The target is a bacterial winged helix DNA-binding domain-containing protein: MATFDHKEINDVIHGRVRLAIMSFLASHSGADDEGGINFTHLKKSINVSDGNLSTHMRKLEEAGYLQVTKQFKGKRPQTLCQLTEEGMSAFKAYLAHLESLLPPR

The starting binder is a nanobody, numbered sequentially along its chain: EVQLVESGGGLVQPGRSLTLSCAASGFTFDISLDGWYRQAPGKQRELVAAILVNYTYYADSVKGRFTISRDNAKNSIYLQMNSLRPEDTALYYCARLHIDDSGSYSPYWGQGTQVTVSS

Predicted complex (target, then binder):
């Protein structure tokens, strides 16, 4: 192995809030609407503030890991999100990397 | 001082259930990859189940029979083992990998608890 292990840690996923978002979406079976889990549901599930959640969702979307859909349900604006195929793959690679860091015994 | 202490092992008949517990003490962070590993005599240690936040992972050999969980209030990690088979006989270890935002990590292992599944 020619170089460091730090480049195998995914910086976009490696962070308390983004990890909680990825973990919840990867484990959650079901959707609030066609575009995935709505903002309020996700916020409550991972216990974060609106601003904090929005900031980290944007970072994940910019990385291509999250698909965000903004729409109206009746007169109310609604934000929905789900992992992309790339996001799920990146999350699983992140887990595999962490597991590899546990030394034998 | 950081410690992981397993308990709940024992001798049981095939088809029965056991719950393993891992008491974690001395930790100041709550971000971690927690897992249960097992090692049978003469075999390599294998990952049985892991949990990161609320995402769970299981080895194929235990899917549908074992469930990992974590209770942050009790600072404990659990492995519910149902429909036990003689092949599940092993020394079971709790492990924790603490991870910070910079990518640094600190691995910890418990001493193990024996599970024996036999008639």
């Amino acid at each position: 192995m020619a170089t460091f292990d730090h480049k195998e840690i995914n910086d976009v996923i490696h962070g308390r809030v983004r990890l909680a978002i990825m973990s919840f979406l990867a484990s959650h079976s079901g959707a609030d609407d066609e575009g995935g889990i709505n903002f309020t549901h996700l916020k409550k599930s991972i216990n974060v503030s609106d601003g904090n959640l929005s900031t980290h969702m944007r970072k994940l979307e910019e990385a291509g890991y999250l698909q965000v859909t903004k729409q109206f349900k009746g007169k109310r604006p609604q934000t929905l999100c789900q992992l992309t195929e790339e996001g799920m793959s990146a999350f699983k690679a992140y887990l595999a990397h962490l597991e590899s860091l546990l030394p034998p015994r | 001082e950081v410690q992981l202490v397993e308990s709940g092992g024992g001798l049981v008949q095939p088809g029965r259930s056991l719950t393993l517990s891992c008491a974690a003490s001395g930790f100041t962070f709550d971000i971690s990859l927690d897992g249960w590993y097992r090692q049978a005599p003469g075999k390599q240690r294998e990952l049985v189940a892991a949990i990161l936040v609320n995402y769970t992972y299981y080895a194929d050999s235990v899917k549908g029979r074992f469930t990992i969980s974590r209770d942050n209030a009790k600072n404990s990690i659990y492995l519910q083992m149902n429909s036990l088979r003689p092949e599940d006989t092993a020394l079971y270890y709790c492990a924790r990998l603490h991870i910070d935002d910079s990518g640094s990590y600190s691995p910890y292992w418990g001493q193990g608890t024996q599970v024996t599944v036999s008639s």

Every structure and binding outcome here is predicted from computer models of the two proteins together, and none is measured.

The first mutant, L97F, is predicted to perform worse against the target than the starting design, which remains the current lead. Leu97 sits in the binder's CDR3 loop and nestles against the target's Leu98, Leu101 and Leu102. With phenylalanine there, the binder has no reliable placement. Both side chains are hydrophobic, so the likely problem is shape: a rigid, flat ring may fit poorly among these leucines.

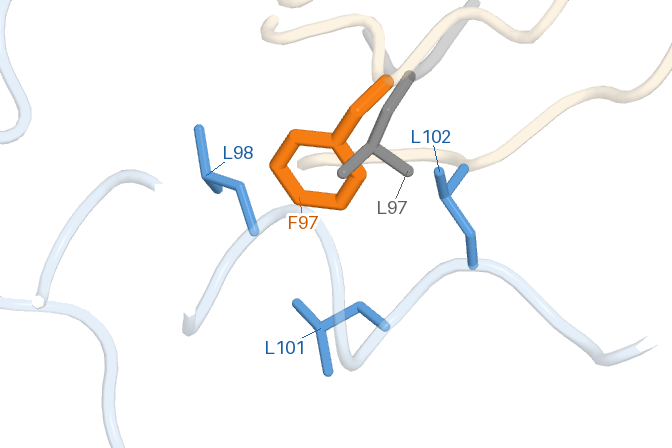
L97F, with the old side chain in gray, the new one in orange and the target's Leu98, Leu101 and Leu102 in blue. The close-ups each come from a single predicted structure, whose polar contacts are dashed; the discussion ignores those that don't recur across predictions.

With Y55L, in CDR2, the nanobody is expected to bind far less readily than the current lead. Its Tyr55 spans two helical stretches of the target, touching Ser23, Ala26 and Ser27 on one and Phe91 and Leu95 on the other. The leucine mutant yields no trustworthy complex, perhaps because a smaller, branched side chain cannot cover the same surface.

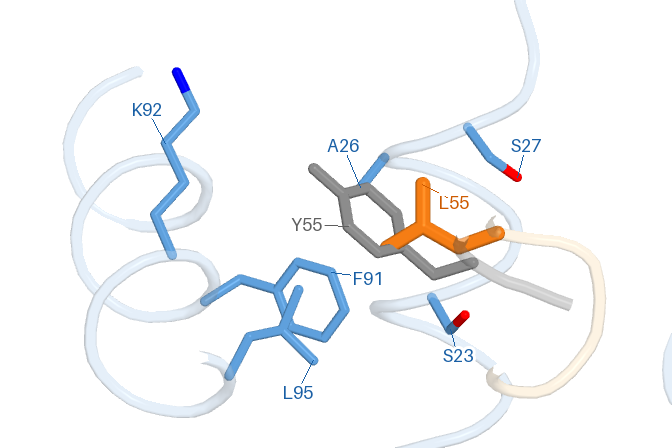
Y55L beside the target's Ser23, Ala26, Ser27, Phe91 and Leu95.

The computed effect of R96M is roughly neutral, and the substitution is not kept. Arg96 in CDR3 only grazes the target's Leu102, and methionine makes no lasting contact. Elsewhere, the binder's Asn54 gains a backbone hydrogen bond to target Ser27, while its Leu52 loses target Tyr94 and its Val53 loses target Leu19 and Ala20. Position 96 itself seems to contribute little.

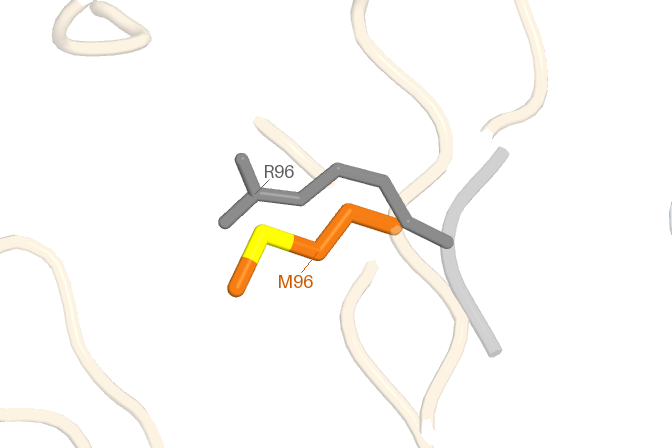
R96M, with no target residue near enough to be drawn.

The L97W form fares far worse in the prediction than the current lead. Tryptophan puts a double ring where the binder's leucine meets target Leu98, Leu101 and Leu102, and no convincing arrangement of the complex emerges. Taken with the milder loss from phenylalanine, this suggests that the site has little room for aromatic bulk.

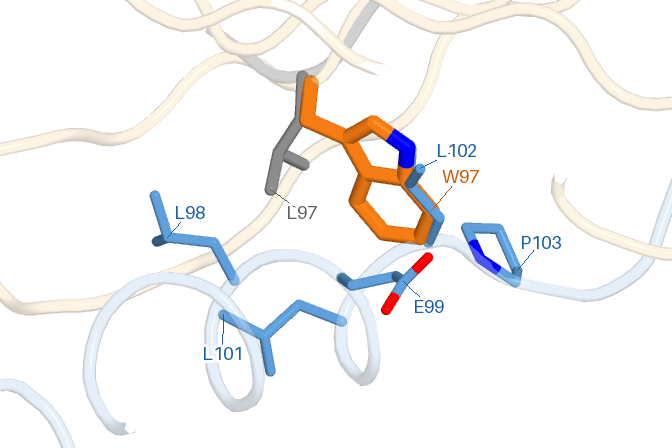
L97W laid onto the earlier design's pose, near the target's Leu98, Leu101 and Leu102.

Carrying Y55M, the binder is predicted to engage the target far less readily. Methionine is flexible and can often adapt to a hydrophobic surface, but here the model cannot place the binder with confidence. A slender chain is probably a poor stand-in for the broad ring that lies between the target's Ser23 and Phe91.

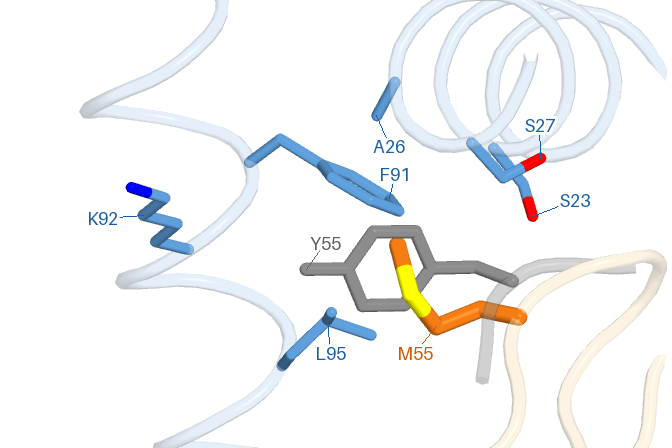
Y55M with the target's Ser23, Ala26, Ser27, Phe91 and Leu95.

The modelled effect of L52S is strongly detrimental. In the current lead, Leu52 of CDR2 rests against the target's Leu19, Tyr94, Leu95 and Leu98 and makes a backbone hydrogen bond to its Ser23. The serine mutant has no dependable binding geometry. A small, polar side chain would presumably leave this greasy patch poorly covered and could bury a hydroxyl without a partner.

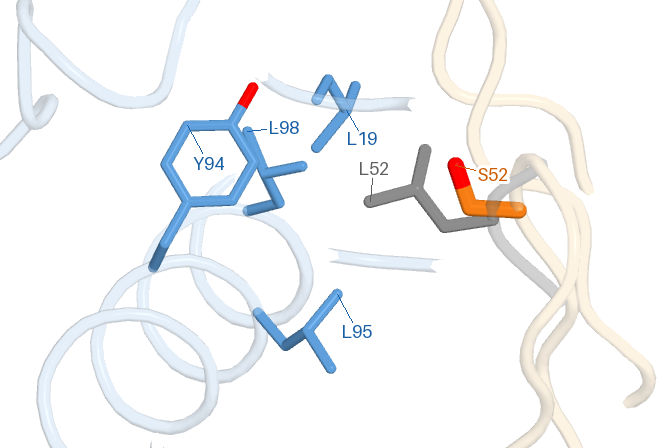
L52S laid onto the earlier design's pose, among the target's Leu19, Tyr94, Leu95 and Leu98.

The V53Y mutant is computed to perform on a par with the current lead, so valine stays. Val53, also in CDR2, touches the target's Leu19, Ala20 and Ser23, and tyrosine keeps Leu19 and Ser23 while giving up Ala20. The position apparently has room for a much larger side chain, but the ring finds no new partner.

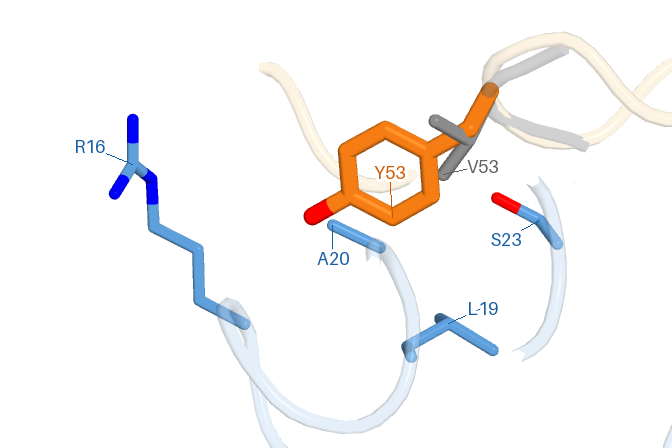
V53Y next to the target's Arg16, Leu19, Ala20 and Ser23.

With Y55V, predicted binding falls far below that of the current lead. The model no longer settles on how the two proteins meet. Valine is short and branches close to the backbone, so it is unlikely to reach both the target's Ser23 region and its Phe91 and Leu95, as tyrosine does.

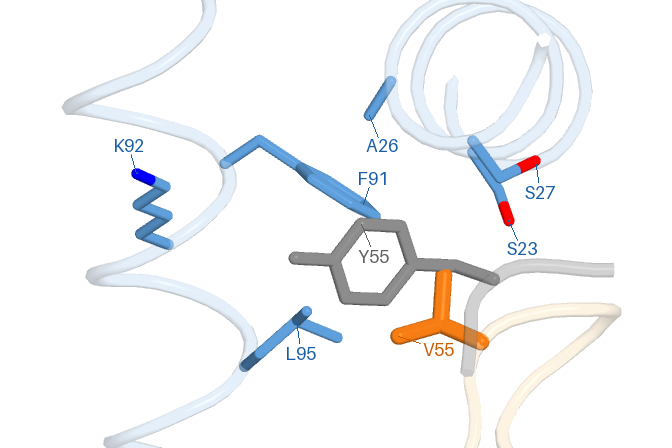
Y55V facing the target's Ser23, Ala26, Ser27, Phe91 and Leu95.

The predicted effect of L52V is favorable, and this mutant becomes the current lead. Valine keeps the target's Leu19 and Leu95 but gives up Tyr94, Leu98 and the backbone hydrogen bond to Ser23. Meanwhile, the binder's Asn54 gains a hydrogen bond to target Ser27, and its Tyr57 comes to rest on target Leu95. A smaller side chain may let CDR2 settle better, provided it stays hydrophobic, which serine does not.

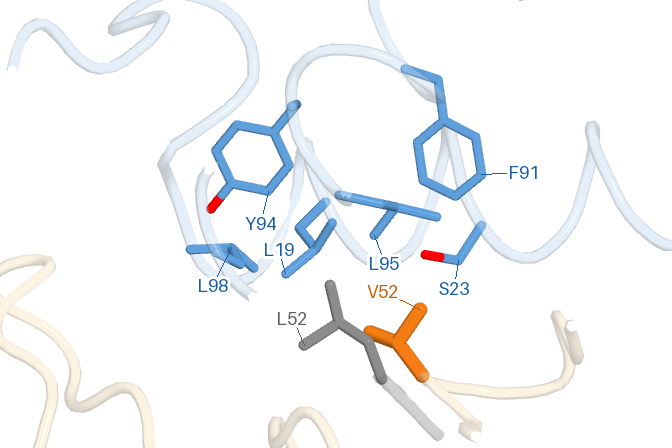
L52V among the target's Leu19, Ser23, Tyr94, Leu95 and Leu98.

Add L97M, and the nanobody is expected to bind more readily, making L52V/L97M the current lead. Just before this substitution, the binder's Leu97 touches only the target's Leu98 and Leu102, whereas methionine reaches Leu101 too. The binder's Ile31 also picks up target Ala20, and its Val52 picks up target Ser23. An unbranched, flexible chain can plausibly thread between the leucines where the stiff aromatic rings cannot.

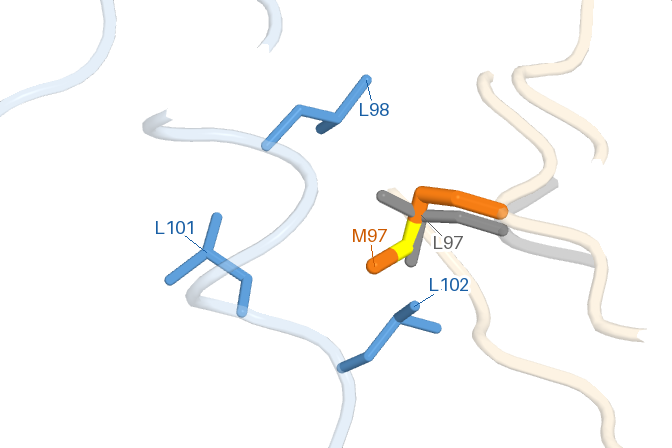
L97M against the target's Leu98, Leu101 and Leu102.

The Y55Q form performs far worse than the current lead in the model. The binder's tyrosine still lies across target Ser23, Ala26, Ser27, Phe91 and Leu95, and replacing it leaves the binding mode uncertain. Glutamine can form hydrogen bonds, as tyrosine can, but that does not appear to make up for the missing ring.

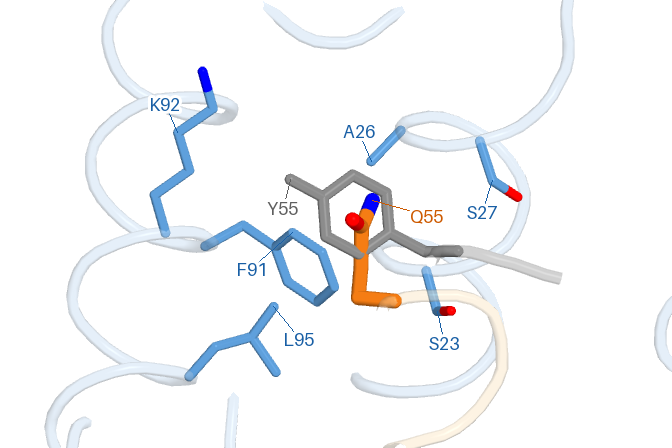
Y55Q alongside the target's Ser23, Ala26, Ser27, Phe91 and Leu95.

With D101E, the binder is predicted to bind much as before, and aspartate is retained. Asp101 in CDR3 forms a salt bridge with the target's Arg16, while the longer glutamate only brushes that residue. Keeping the charge does not guarantee keeping the geometry, and the unchanged outcome hints that this salt bridge is a modest contributor.

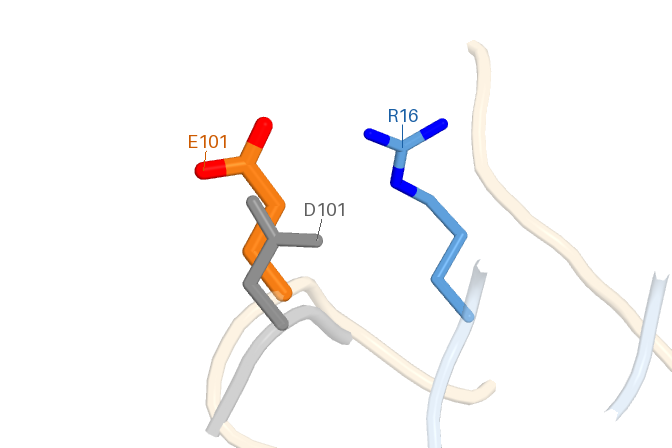
D101E near the target's Arg16.

D30G has a favorable effect on computed binding and joins L52V/L97M in the current lead. Asp30 in CDR1 forms a salt bridge with the target's Arg16 in the starting design, but by this stage it hardly reaches that residue, and neither does glycine. What is new is that the binder's Phe29 now leans on target Arg16. Glycine's backbone freedom may help the loop bring that ring to the arginine.

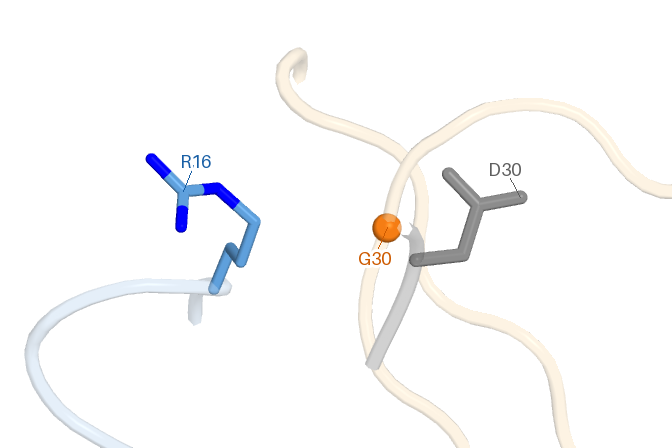
D30G beside the target's Arg16.

At the same position, the G30Q form is predicted to do worse than the current lead, so glycine stays. Glycine's faint touch on target Arg16 gives way to no stable contact, and the binder's Phe29 loses Arg16 as well. Both aspartate and glutamine trail glycine, which fits the idea that loop shape matters more here than a polar side chain.

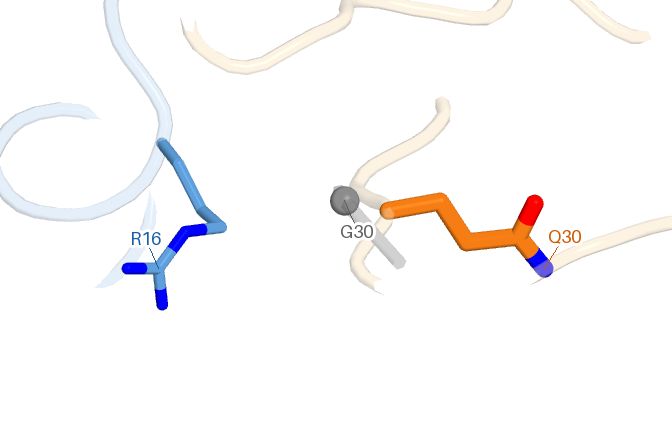
G30Q with the target's Arg16.

Given F29D, the nanobody is expected to bind about as readily as the current lead, and the substitution is not carried forward. Phe29 in CDR1 lies against the target's Arg16, while aspartate finds no consistent partner despite its complementary charge. Losing the ring costs little, so that contact alone probably does not explain the benefit of the binder's Gly30.

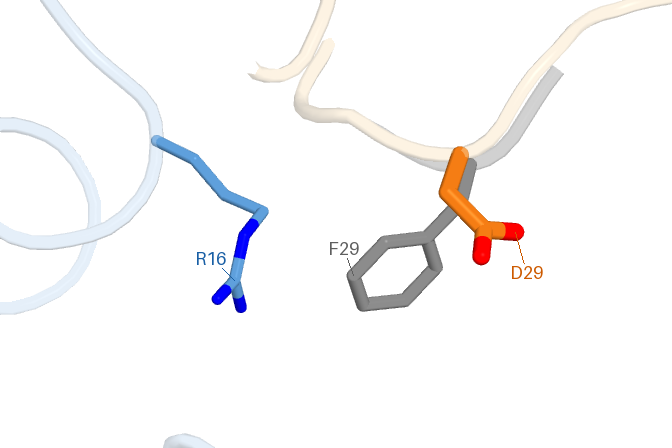
F29D and the target's Arg16.

The modelled effect of Y105M is about neutral, leaving the current lead unchanged. Tyr105 in CDR3 contacts the target's Ile9 and Leu101. Methionine keeps Leu101 and trades Ile9 for His14, while the binder's Ile99 gains contact with target Leu98. This looks like an even exchange of one packing arrangement for another.

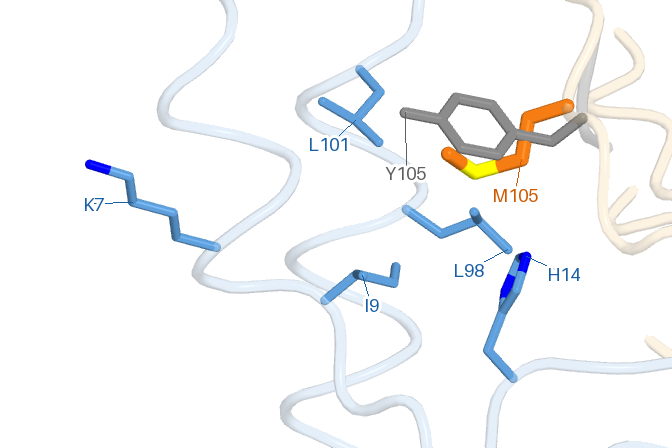
Y105M among the target's Lys7, Ile9, His14, Leu98 and Leu101.

The G103A mutant is predicted to perform far worse than the current lead. Gly103 in CDR3 makes a backbone hydrogen bond to the target's His14, which alanine keeps while also pressing against that residue. The losses come elsewhere: the binder's Phe29 leaves target Arg16, its Val52 leaves target Leu95, and its Tyr57 loses a hydrogen bond to target Glu99. The added methyl group may act as a wedge or alter the loop's turn, shifting the rest of the binder.

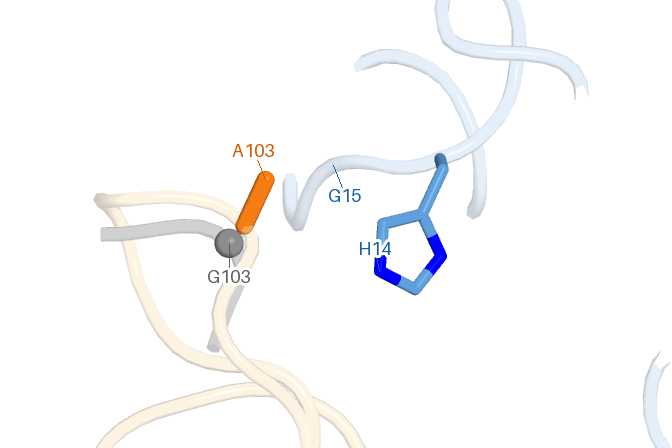
G103A next to the target's His14 and Gly15.

With N54P, the binder is computed to engage the target far less readily. Asn54 in CDR2 only skims target Ser27 in the current lead, so its contacts do not explain why the proline mutant lacks a credible docked position. Proline restricts the backbone and removes its amide hydrogen, which could distort the loop carrying the binder's Val52 and Tyr55.

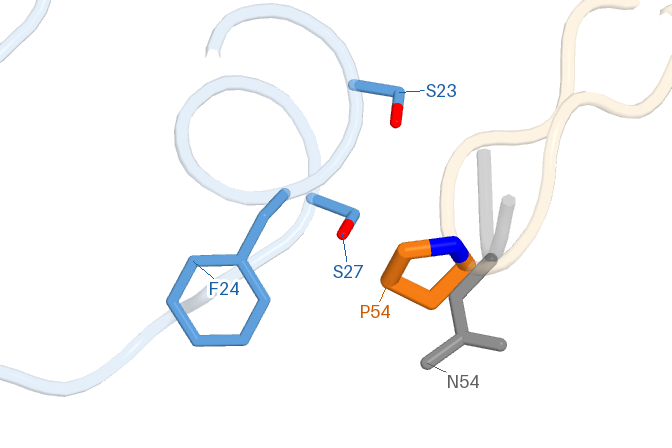
N54P near the target's Ser23, Phe24 and Ser27.

Y55A is strongly detrimental to predicted binding, and the current lead stands. Alanine leaves only a methyl group where the binder's tyrosine covers target Ser23, Ala26, Ser27, Phe91 and Leu95, and the complex can no longer be modelled reliably. As with leucine, methionine, valine and glutamine, the simplest reading is that the ring's broad packing is missed.

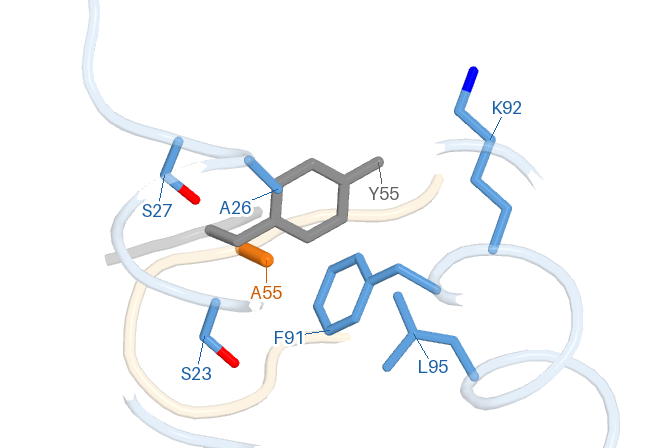
Y55A beside the target's Ser23, Ala26, Ser27, Phe91 and Leu95.

The best design overall is D30G/L52V/L97M, which has a confidently modelled interface and is predicted to bind far better than the start: EVQLVESGGGLVQPGRSLTLSCAASGFTFGISLDGWYRQAPGKQRELVAAIVVNYTYYADSVKGRFTISRDNAKNSIYLQMNSLRPEDTALYYCARMHIDDSGSYSPYWGQGTQVTVSS

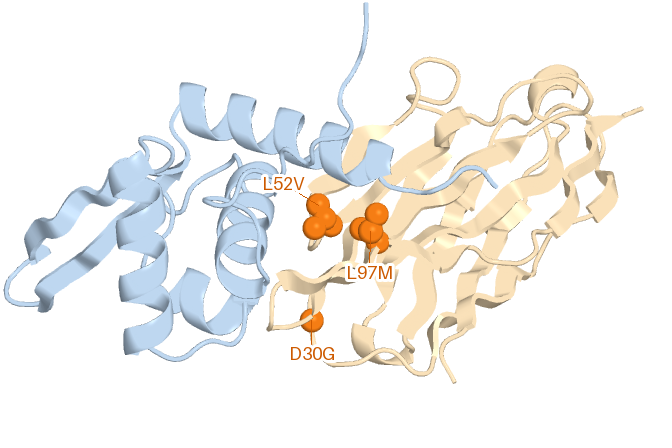
The whole final complex, with the target in pale blue, the binder in pale orange and the D30G/L52V/L97M substitutions as orange spheres.

The predictions favor a binder that covers this target's largely hydrophobic helical surface with side chains of the right size and shape. In CDR2, that means tyrosine at 55, bridging the target's Ser23, Ala26 and Ser27 and its Phe91 and Leu95, although no other aromatic residue is tested there. It also means a compact hydrophobic valine at 52, against target Leu19 and Leu95. In CDR3, flexible methionine at 97 best suits the target's Leu98, Leu101 and Leu102, and the binder's Tyr37, Ala95, Pro107 and Trp109, none of them varied, complete the packing around target Leu102.

The predictions also favor glycine at binder positions 30 and 103, probably for the loop shapes and close approach it allows, while the substitutions tried at 29, 53, 96, 101 and 105 make little difference. The choices they disfavor in the binder are a non-aromatic residue at 55, polar serine at 52, aromatic bulk at 97, proline at 54 and even an added methyl group at 103.